Side-chain requirements of a nanobody designed against a DUF559 domain-containing protein

The target was a DUF559 domain-containing protein from Pseudomonadota: MASLDRFRRNASRRLRSDSTDWERKLWAHLWRIPLKHGHFRRQAPIGKYIVDFACHTLKLVIEIDGAQHNQDANLQRDAERDRWLSSQGYRVVRFTNDDVKHQINAVLDTIYAVVEERRLFKGDR

The starting design was a 121-residue nanobody: EVQLVESGGGVVQPGGSLRLSCAASGFAFSVSVMYWYRQAAGIERELIARIVGSDNTYYVDSVKGRFTISRDNSENTMYLQMNSLRAEDTGLYYCAAIVVSRGSTYPKTYWGQGTLVTVSS

Folding the sequences together gives this model.
């Protein structure tokens, strides 16, 4: 009796959580990126969008492209979203699930580099 | 266009030193992620050193203490100082960079053509 209901709940939870596993993996490592002020936030609202990660002080958005949904429609919406975020001063950097899964250190190195660039651009030594 | 050009390879005796250079152009060098890889015959390329920003460095254990990665932002050049060279250091040395252009959302990795280092008596 432990049982089909538990099995169904576990299977459904795993299906819903597959793309968020890589968001959680990245989140667990983001503390390694030193920030002078501010902090990263998960699921951050910016305008009508909710982004995977944001540092509002540096106006930096980090997105992990989730499980591959509707490719064409998603690409168009992603481009519109990125243009709007850029118009508000945000820098958007995107990684795939495979990047986080297989190359987490390179992902963190890249984020570190972008954080340093944003500091230099804003005149922060 | 992004370009990476390695130089400074050559033939050296065991225990000797070489300094490799990677001249970079076409991207914001000072804040990029830069790497040195090496490839010995019959083996896949292996990461040996990495620099992020001005001083965030990493080395694989086999070169730690003997090799030093550095960068000169005024010359857009990354260096690898190799001391106490051993026969197993022989190989083709590549620089690489991960670049996130200001007009692009996806990072892209670029590679140089390589410079050959031979350690032999």
């Amino acid at each position: 009796m432990a049982s089909l209901d538990r099995f169904r709940r576990n299977a459904s939870r795993r299906l819903r959580s597959d793309s968020t596993d890589w968001e959680r993996k990245l989140w667990a490592h983001l503390w390694r990126i030193p920030l002078k002020h501010g902090h990263f936030r998960r699921q951050a609202p910016i305008g009508k969008y909710i982004v995977d990660f944001a540092c509002h002080t540096l106006k930096l958005v980090i997105e992990i492209d989730g499980a591959q949904h509707n490719q064409d429609a998603n690409l168009q919406r992603d481009a519109e979203r990125d243009r709007w975020l850029s118009s508000q001063g945000y820098r958007v950097v995107r990684f795939t699930n495979d990047d986080v899964k297989h190359q987490i250190n390179a992902v963190l190195d890249t984020i570190y580099a972008v954080v340093e660039e944003r500091r230099l651009f804003k005149g922060d030594r | 266009e992004v370009q990476l050009v390695e130089s400074g390879g050559g033939v050296v005796q065991p225990g000797g030193s070489l300094r490799l250079s990677c001249a970079a152009s076409g991207f914001a060098f000072s804040v990029s992620v830069m790497y040195w890889y090496r490839q010995a015959a019959g083996i896949e390329r292996e990461l040996i050193a990495r620099i992020v920003g001005s001083d965030n460095t990493y080395y694989v254990d086999s070169v730690k203490g003997r090799f030093t990665i550095s960068r000169d932002n005024s010359e857009n050049t990354m260096y690898l100082q190799m001391n106490s060279l051993r026969a197993e250091d022989t190989g083709l040395y590549y620089c690489a960079a991960i670049v996130v252009s200001r007009g692009s959302t996806y990072p892209k990795t670029y590679w140089g053509q390589g410079t050959l280092v031979t350690v032999s008596s």

Residues are numbered sequentially along each chain, without an antibody numbering scheme. The target site combined a helical surface, including Asp109, Thr110, Tyr112 and Glu117, with strands bearing Asp65 and Arg91 to Thr96. The nanobody's CDR1 and CDR2 loops faced the helical surface, while CDR3 reached across to the strands. All structures and outcomes described here were predicted by computation, and none was tested experimentally. Each candidate was made from, and compared with, the best design up to that point, termed the parent sequence.

The predicted effect of Val31Phe on affinity was beneficial. In CDR1, valine had touched only target Glu117, whereas phenylalanine also reached Glu116 and Leu120. The larger ring probably buried more of the helical surface, including the nonpolar leucine. The mutation was carried forward.

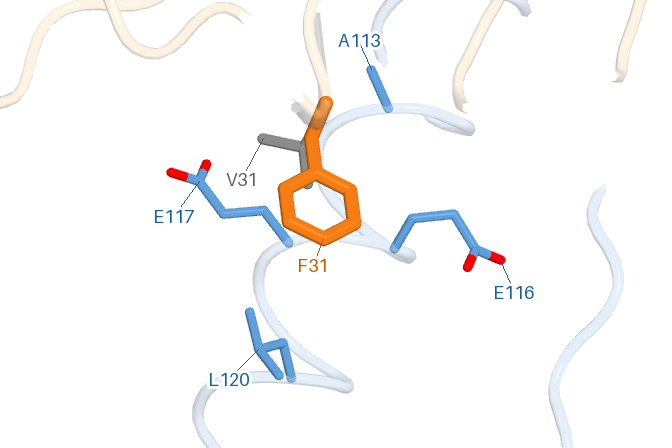
Val31Phe beside target Glu116, Glu117 and Leu120, with the old side chain gray, the new one orange and target residues blue. Throughout, dashed lines are the polar contacts of just the one model drawn; the text goes by what most predictions agree on, which may be fewer bonds.

Following Asn56Tyr + Val100Asp + Thr105Leu + Pro107Tyr, the nanobody was expected to bind far less tightly. No reliable binding geometry emerged. The three CDR3 residues had lain along target Arg91 to Phe95, where added charge or bulk may have fitted poorly, but no single mutation could be blamed.

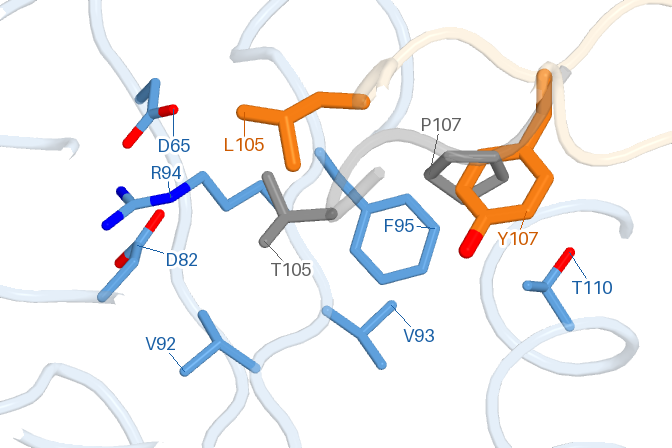
Pro107Tyr and Thr105Leu near target Asp82, Val92 to Phe95 and Thr110.

The Val33Tyr candidate showed much poorer predicted binding. This CDR1 valine had rested against target Asp109, and with tyrosine the complex could not be modelled with confidence. The position probably lacked room for an aromatic ring.

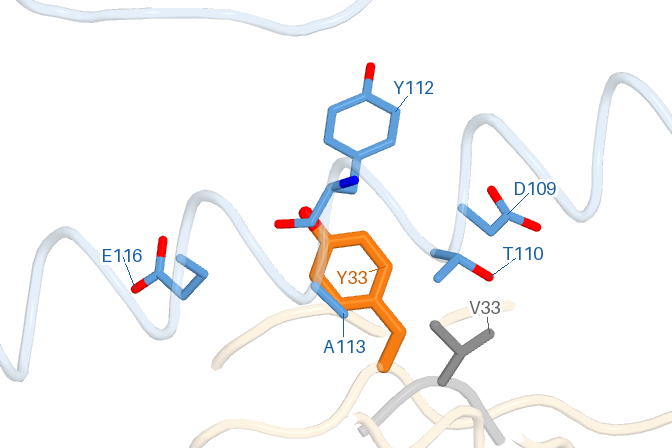
Val33Tyr near target Asp109, Tyr112 and Ala113.

With Val33Asn + Val100Trp + Thr105Gln + Tyr106Arg, the nanobody was predicted to bind far more loosely. Its placement became uncertain. The original residues had met target Asp109, Arg91, Arg94 and Asp65, so both halves of the interface were altered at once and the causes could not be separated.

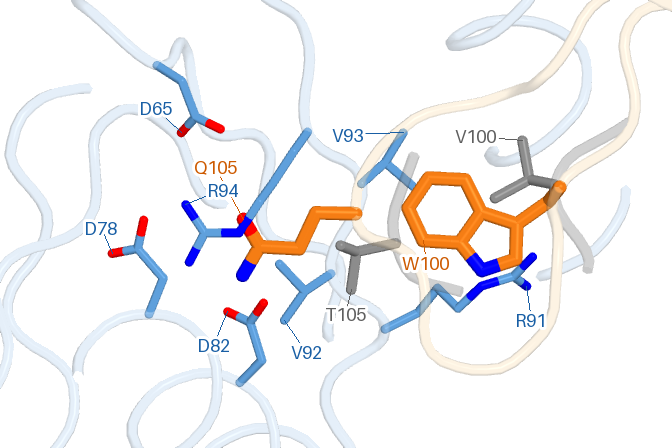
Thr105Gln and Val100Trp superimposed on the parent's pose, near target Asp82 and Arg91 to Arg94.

The computed effect of Val33Glu + Arg50His + Val52Ala + Val100Asp on affinity was strongly detrimental. Binder Val33, Arg50 and Val52 had surrounded target Asp109, with the arginine forming a salt bridge. Removing that positive charge and adding a carboxylate nearby plausibly caused repulsion, although there was no dependable structure to confirm it.

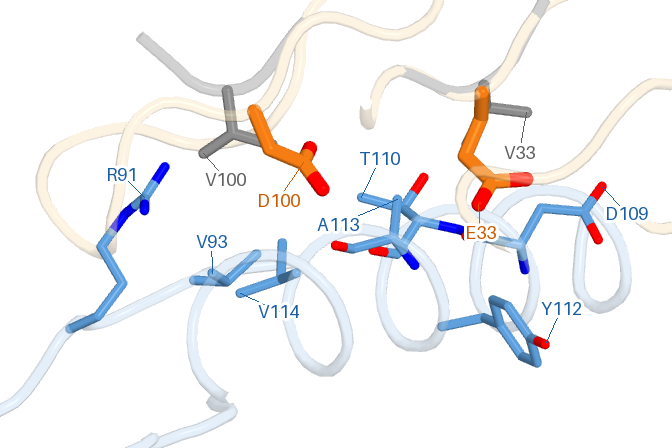
Val33Glu and Val100Asp overlaid on the parent's pose, near target Asp109, Arg91 and Val114.

After Ala28Ser + Tyr35Phe + Arg50Ser + Asn56Tyr, binding was predicted to be much weaker. No clear complex was obtained. Phenylalanine lacked the hydroxyl through which binder Tyr35 had hydrogen-bonded to target Asp109, and serine could not replace the Arg50 salt bridge. The aspartate may thus have lost its polar partners, though the other mutations could have contributed.

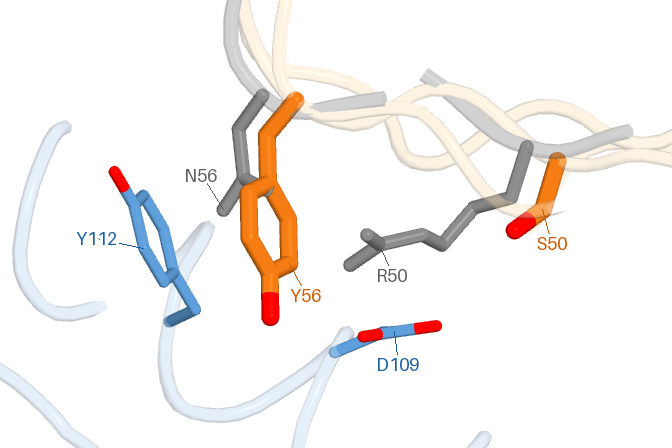
Asn56Tyr and Arg50Ser beside target Asp109 and Tyr112.

The Pro107Glu candidate displayed far poorer modelled binding. In CDR3, proline had nestled against target Val93, Phe95 and Thr110, while the glutamate variant could not be reliably positioned. A charge probably suited this largely nonpolar patch badly, and the loop may also have missed proline's rigidity.

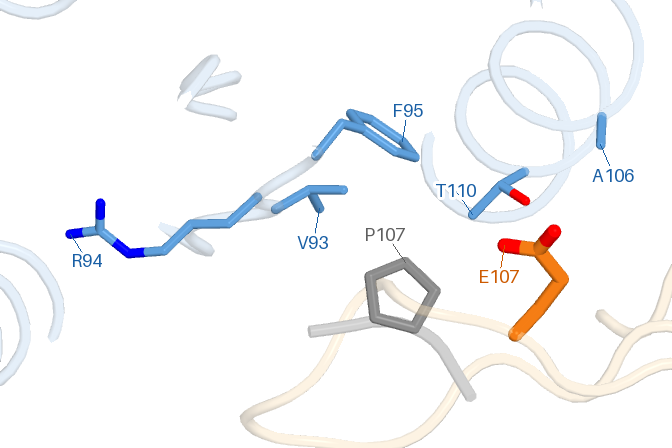
Pro107Glu beside target Val93, Phe95 and Thr110.

Carrying Phe31Asn + Val33Ile + Arg50Glu + Ser101Tyr, the nanobody was expected to hold the target much more loosely. Its new contacts could not be assigned. Loss of the ring against target Leu120 and charge reversal beside target Asp109 were both plausible causes, but neither was isolated.

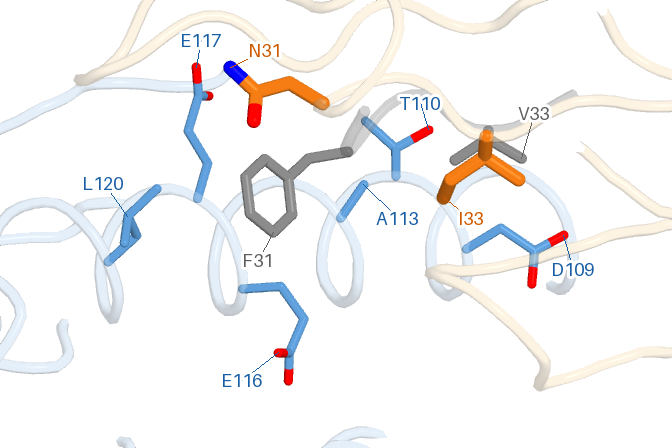
Phe31Asn and Val33Ile placed on the parent's pose, near target Asp109, Glu117 and Leu120.

For Ala28Lys, no appreciable effect on affinity was expected. The CDR1 alanine had made no persistent contact, and lysine formed a salt bridge with target Glu117. Such a pair may barely repay the cost of shedding water and ordering a flexible side chain. The parent sequence was retained.

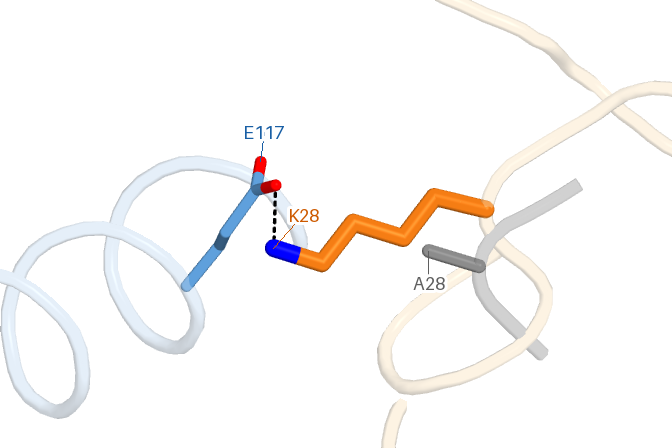
Ala28Lys beside target Glu117.

Following Asn56Ile + Val100Pro + Ser101Asn + Tyr106Lys, the nanobody was predicted to bind far less tightly. Binder Asn56 had touched target Tyr112, while Val100 and Tyr106 had hydrogen-bonded to target Arg91 and Asp65, respectively. Proline might have disturbed the backbone bond at position 100, but with four mutations and no trustworthy geometry this remained conjecture.

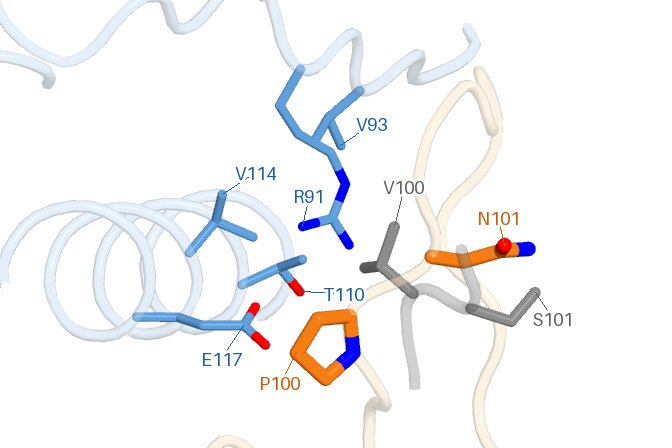
Val100Pro and Ser101Asn superimposed on the parent's pose, near target Arg91, Val93 and Val114.

The Tyr106Arg candidate showed better predicted binding. Arginine kept this CDR3 position's packing against target Arg94 and replaced the hydrogen bond to Asp65 with a salt bridge. Binder Ser104 also gained a backbone hydrogen bond to target Arg91. Charge complementarity probably explained the gain, which suggested that the earlier combination containing Tyr106Arg had suffered from its other mutations. Arg106 joined Phe31 in the parent sequence.

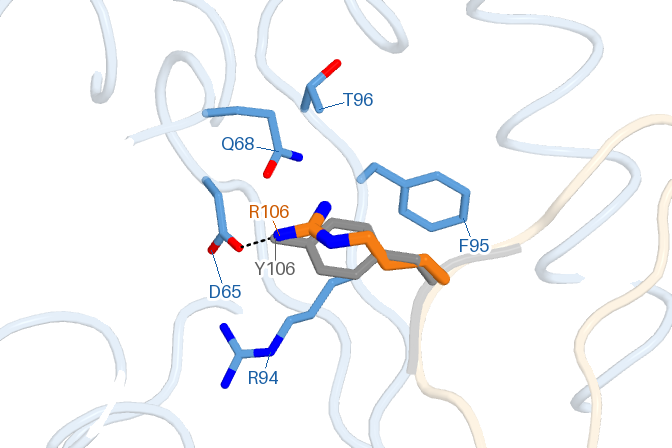
Tyr106Arg beside target Asp65 and Arg94.

With Ser104Gly, the nanobody was predicted to bind much like the parent sequence. The hydrogen bond to target Arg91 persisted, as it ran through the backbone, so the serine side chain appeared dispensable. The mutation was not adopted.

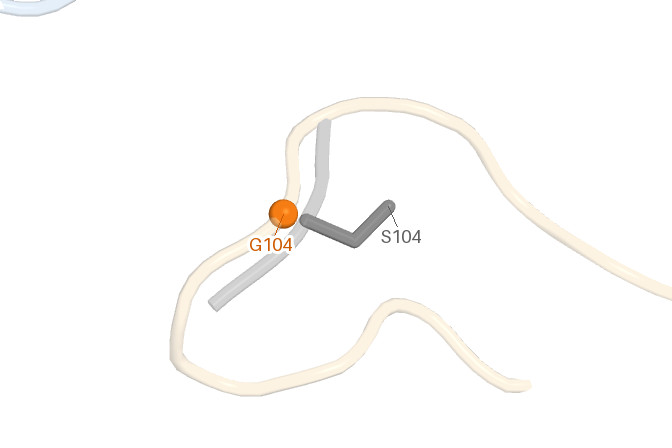
Ser104Gly, with no target residue close enough to be drawn.

The modelled effect of Ser32Ala + Ser54Glu + Ser101Pro + Arg102Pro on affinity was beneficial. Positions 32 and 54 made no lasting contact before or after, and Pro101 kept the backbone hydrogen bond that serine had made to target Arg91. Arg102 had formed a salt bridge with target Glu117 and leaned on Phe121, whereas Pro102 only grazed Arg91. Elsewhere, binder Val100 gained packing against target Arg91 and Val93, while binder Phe31, Ile98 and Pro107 lost contact with target Glu116, Ala106 and Val93, respectively. The prolines may have stiffened CDR3 in a favorable shape, but no mutation could be credited individually. All four were carried forward.

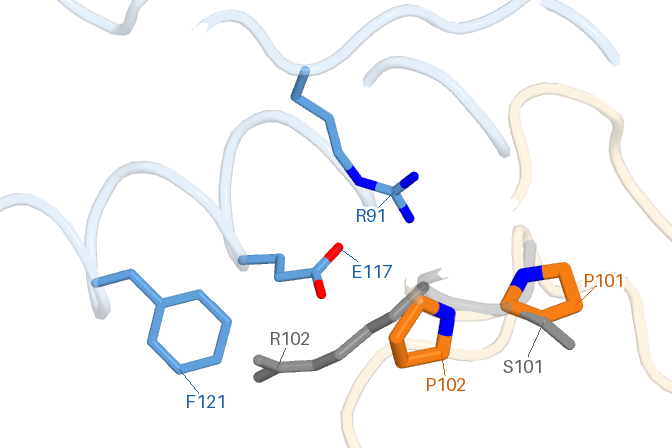
Arg102Pro and Ser101Pro near target Arg91, Glu117 and Phe121.

After Ala28Thr, the nanobody was expected to bind about as tightly as the parent sequence. Neither residue engaged the target consistently, in keeping with a tolerant peripheral position. Alanine was kept.

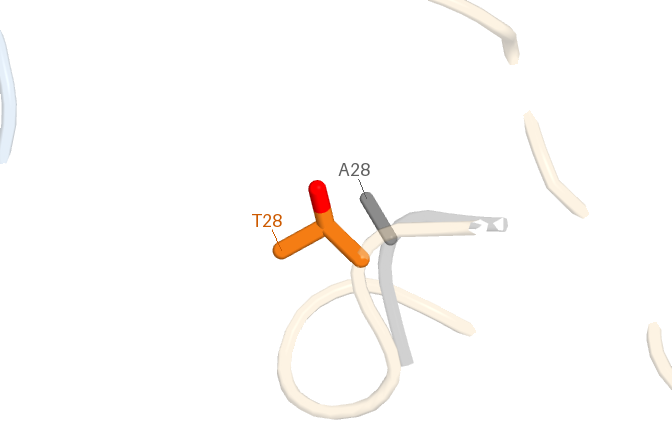
Ala28Thr, with no target residue near enough to show.

The Pro107Phe candidate showed poorer computed binding. Phenylalanine still touched target Phe95 but exchanged the contact with Thr110 for one with Asp99. Together with the glutamate result, this suggested that proline's compact, constrained ring mattered, and that hydrophobicity alone was insufficient.

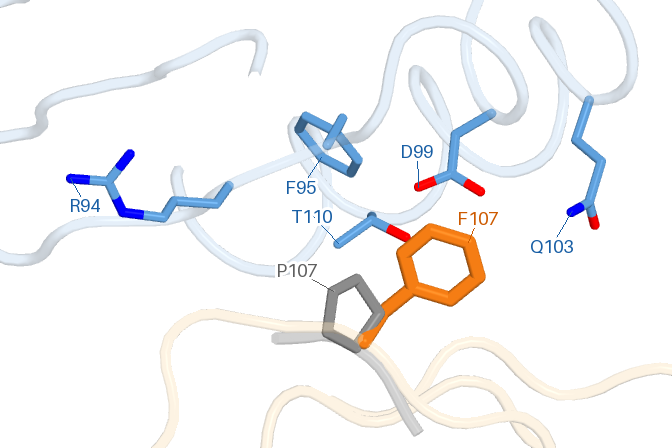
Pro107Phe near target Phe95, Asp99 and Thr110.

Bearing Tyr35His + Asn56Ser + Ser104Asn + Pro107Thr, the nanobody was predicted to bind far more loosely. His35 lost the hydrogen bond to target Asp109, and Thr107 left target Phe95 and only brushed Thr110. Positions 56 and 104 kept their contacts, but binder Pro101 no longer bonded to target Arg91. Positions 35 and 107 were therefore the likelier causes, although this was not isolated.

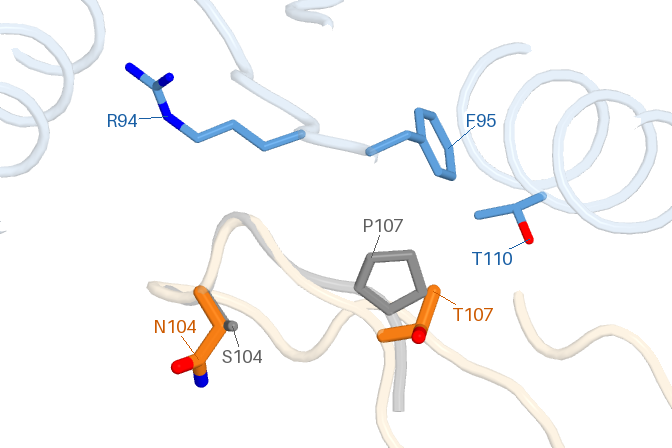
Pro107Thr and Ser104Asn with target Arg94, Phe95 and Thr110.

The predicted effect of Phe31Asp + Tyr35Pro + Val100Ile + Thr105Tyr on affinity was severely detrimental. Asp31 gave up packing against target Leu120 and brought a like charge near Glu117, while Pro35 offered no hydrogen bond to target Asp109. Ile100 retained only target Val93, and Tyr105 kept its backbone pairing with target Arg94 but ceased to pack against it. The backbone bonds from binder positions 100, 101 and 104 to target Arg91 also disappeared. Any of these changes could have contributed.

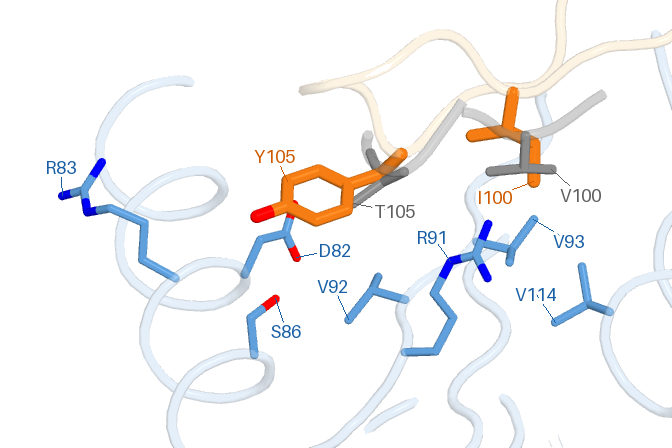
Thr105Tyr and Val100Ile near target Asp82, Arg91, Val92 and Val93.

The best design overall carried Val31Phe + Ser32Ala + Ser54Glu + Ser101Pro + Arg102Pro + Tyr106Arg. It had a confidently modelled interface and was predicted to bind far better than the starting design.

Its sequence was: EVQLVESGGGVVQPGGSLRLSCAASGFAFSFAVMYWYRQAAGIERELIARIVGEDNTYYVDSVKGRFTISRDNSENTMYLQMNSLRAEDTGLYYCAAIVVPPGSTRPKTYWGQGTLVTVSS

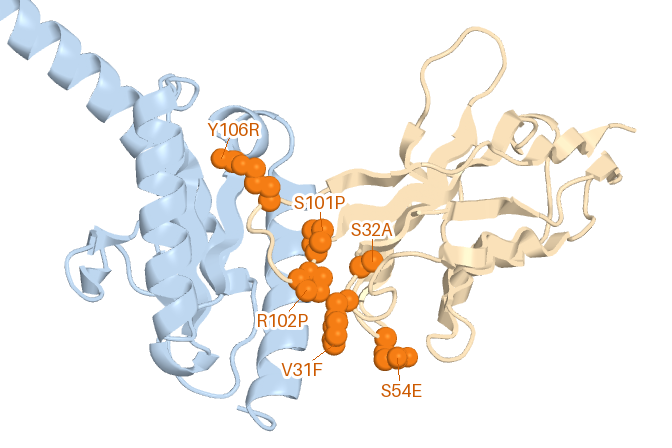
The final complex, with the target pale blue, the binder pale orange and side chains that differ from the start shown as orange spheres.

On the helical surface, the predictions favored an aromatic residue at binder position 31, lying against target Glu117 and Leu120. They also favored surrounding target Asp109 with a small Val33, a hydrogen-bonding Tyr35 and a positive Arg50, although the last two were only ever mutated in combinations. Binder Val52 and Asn56 completed this face against target Tyr112.

Along the strands, the predictions favored a CDR3 whose backbone bonded to target Arg91 and Arg94, with compact Val100 and Thr105 supplying packing, Arg106 pairing with target Asp65, and Pro107 seated against target Phe95 and Thr110. Prolines at binder positions 101 and 102 were favored as part of a group, whereas the single mutations at 28 and 104 made little difference, even when one added a salt bridge. The clearest things to avoid were a bulky ring at position 33 and replacement of Pro107. Combined mutations also argued, less directly, against acidic residues facing target Asp109 or Glu117 and against removing the polar partners of Asp109.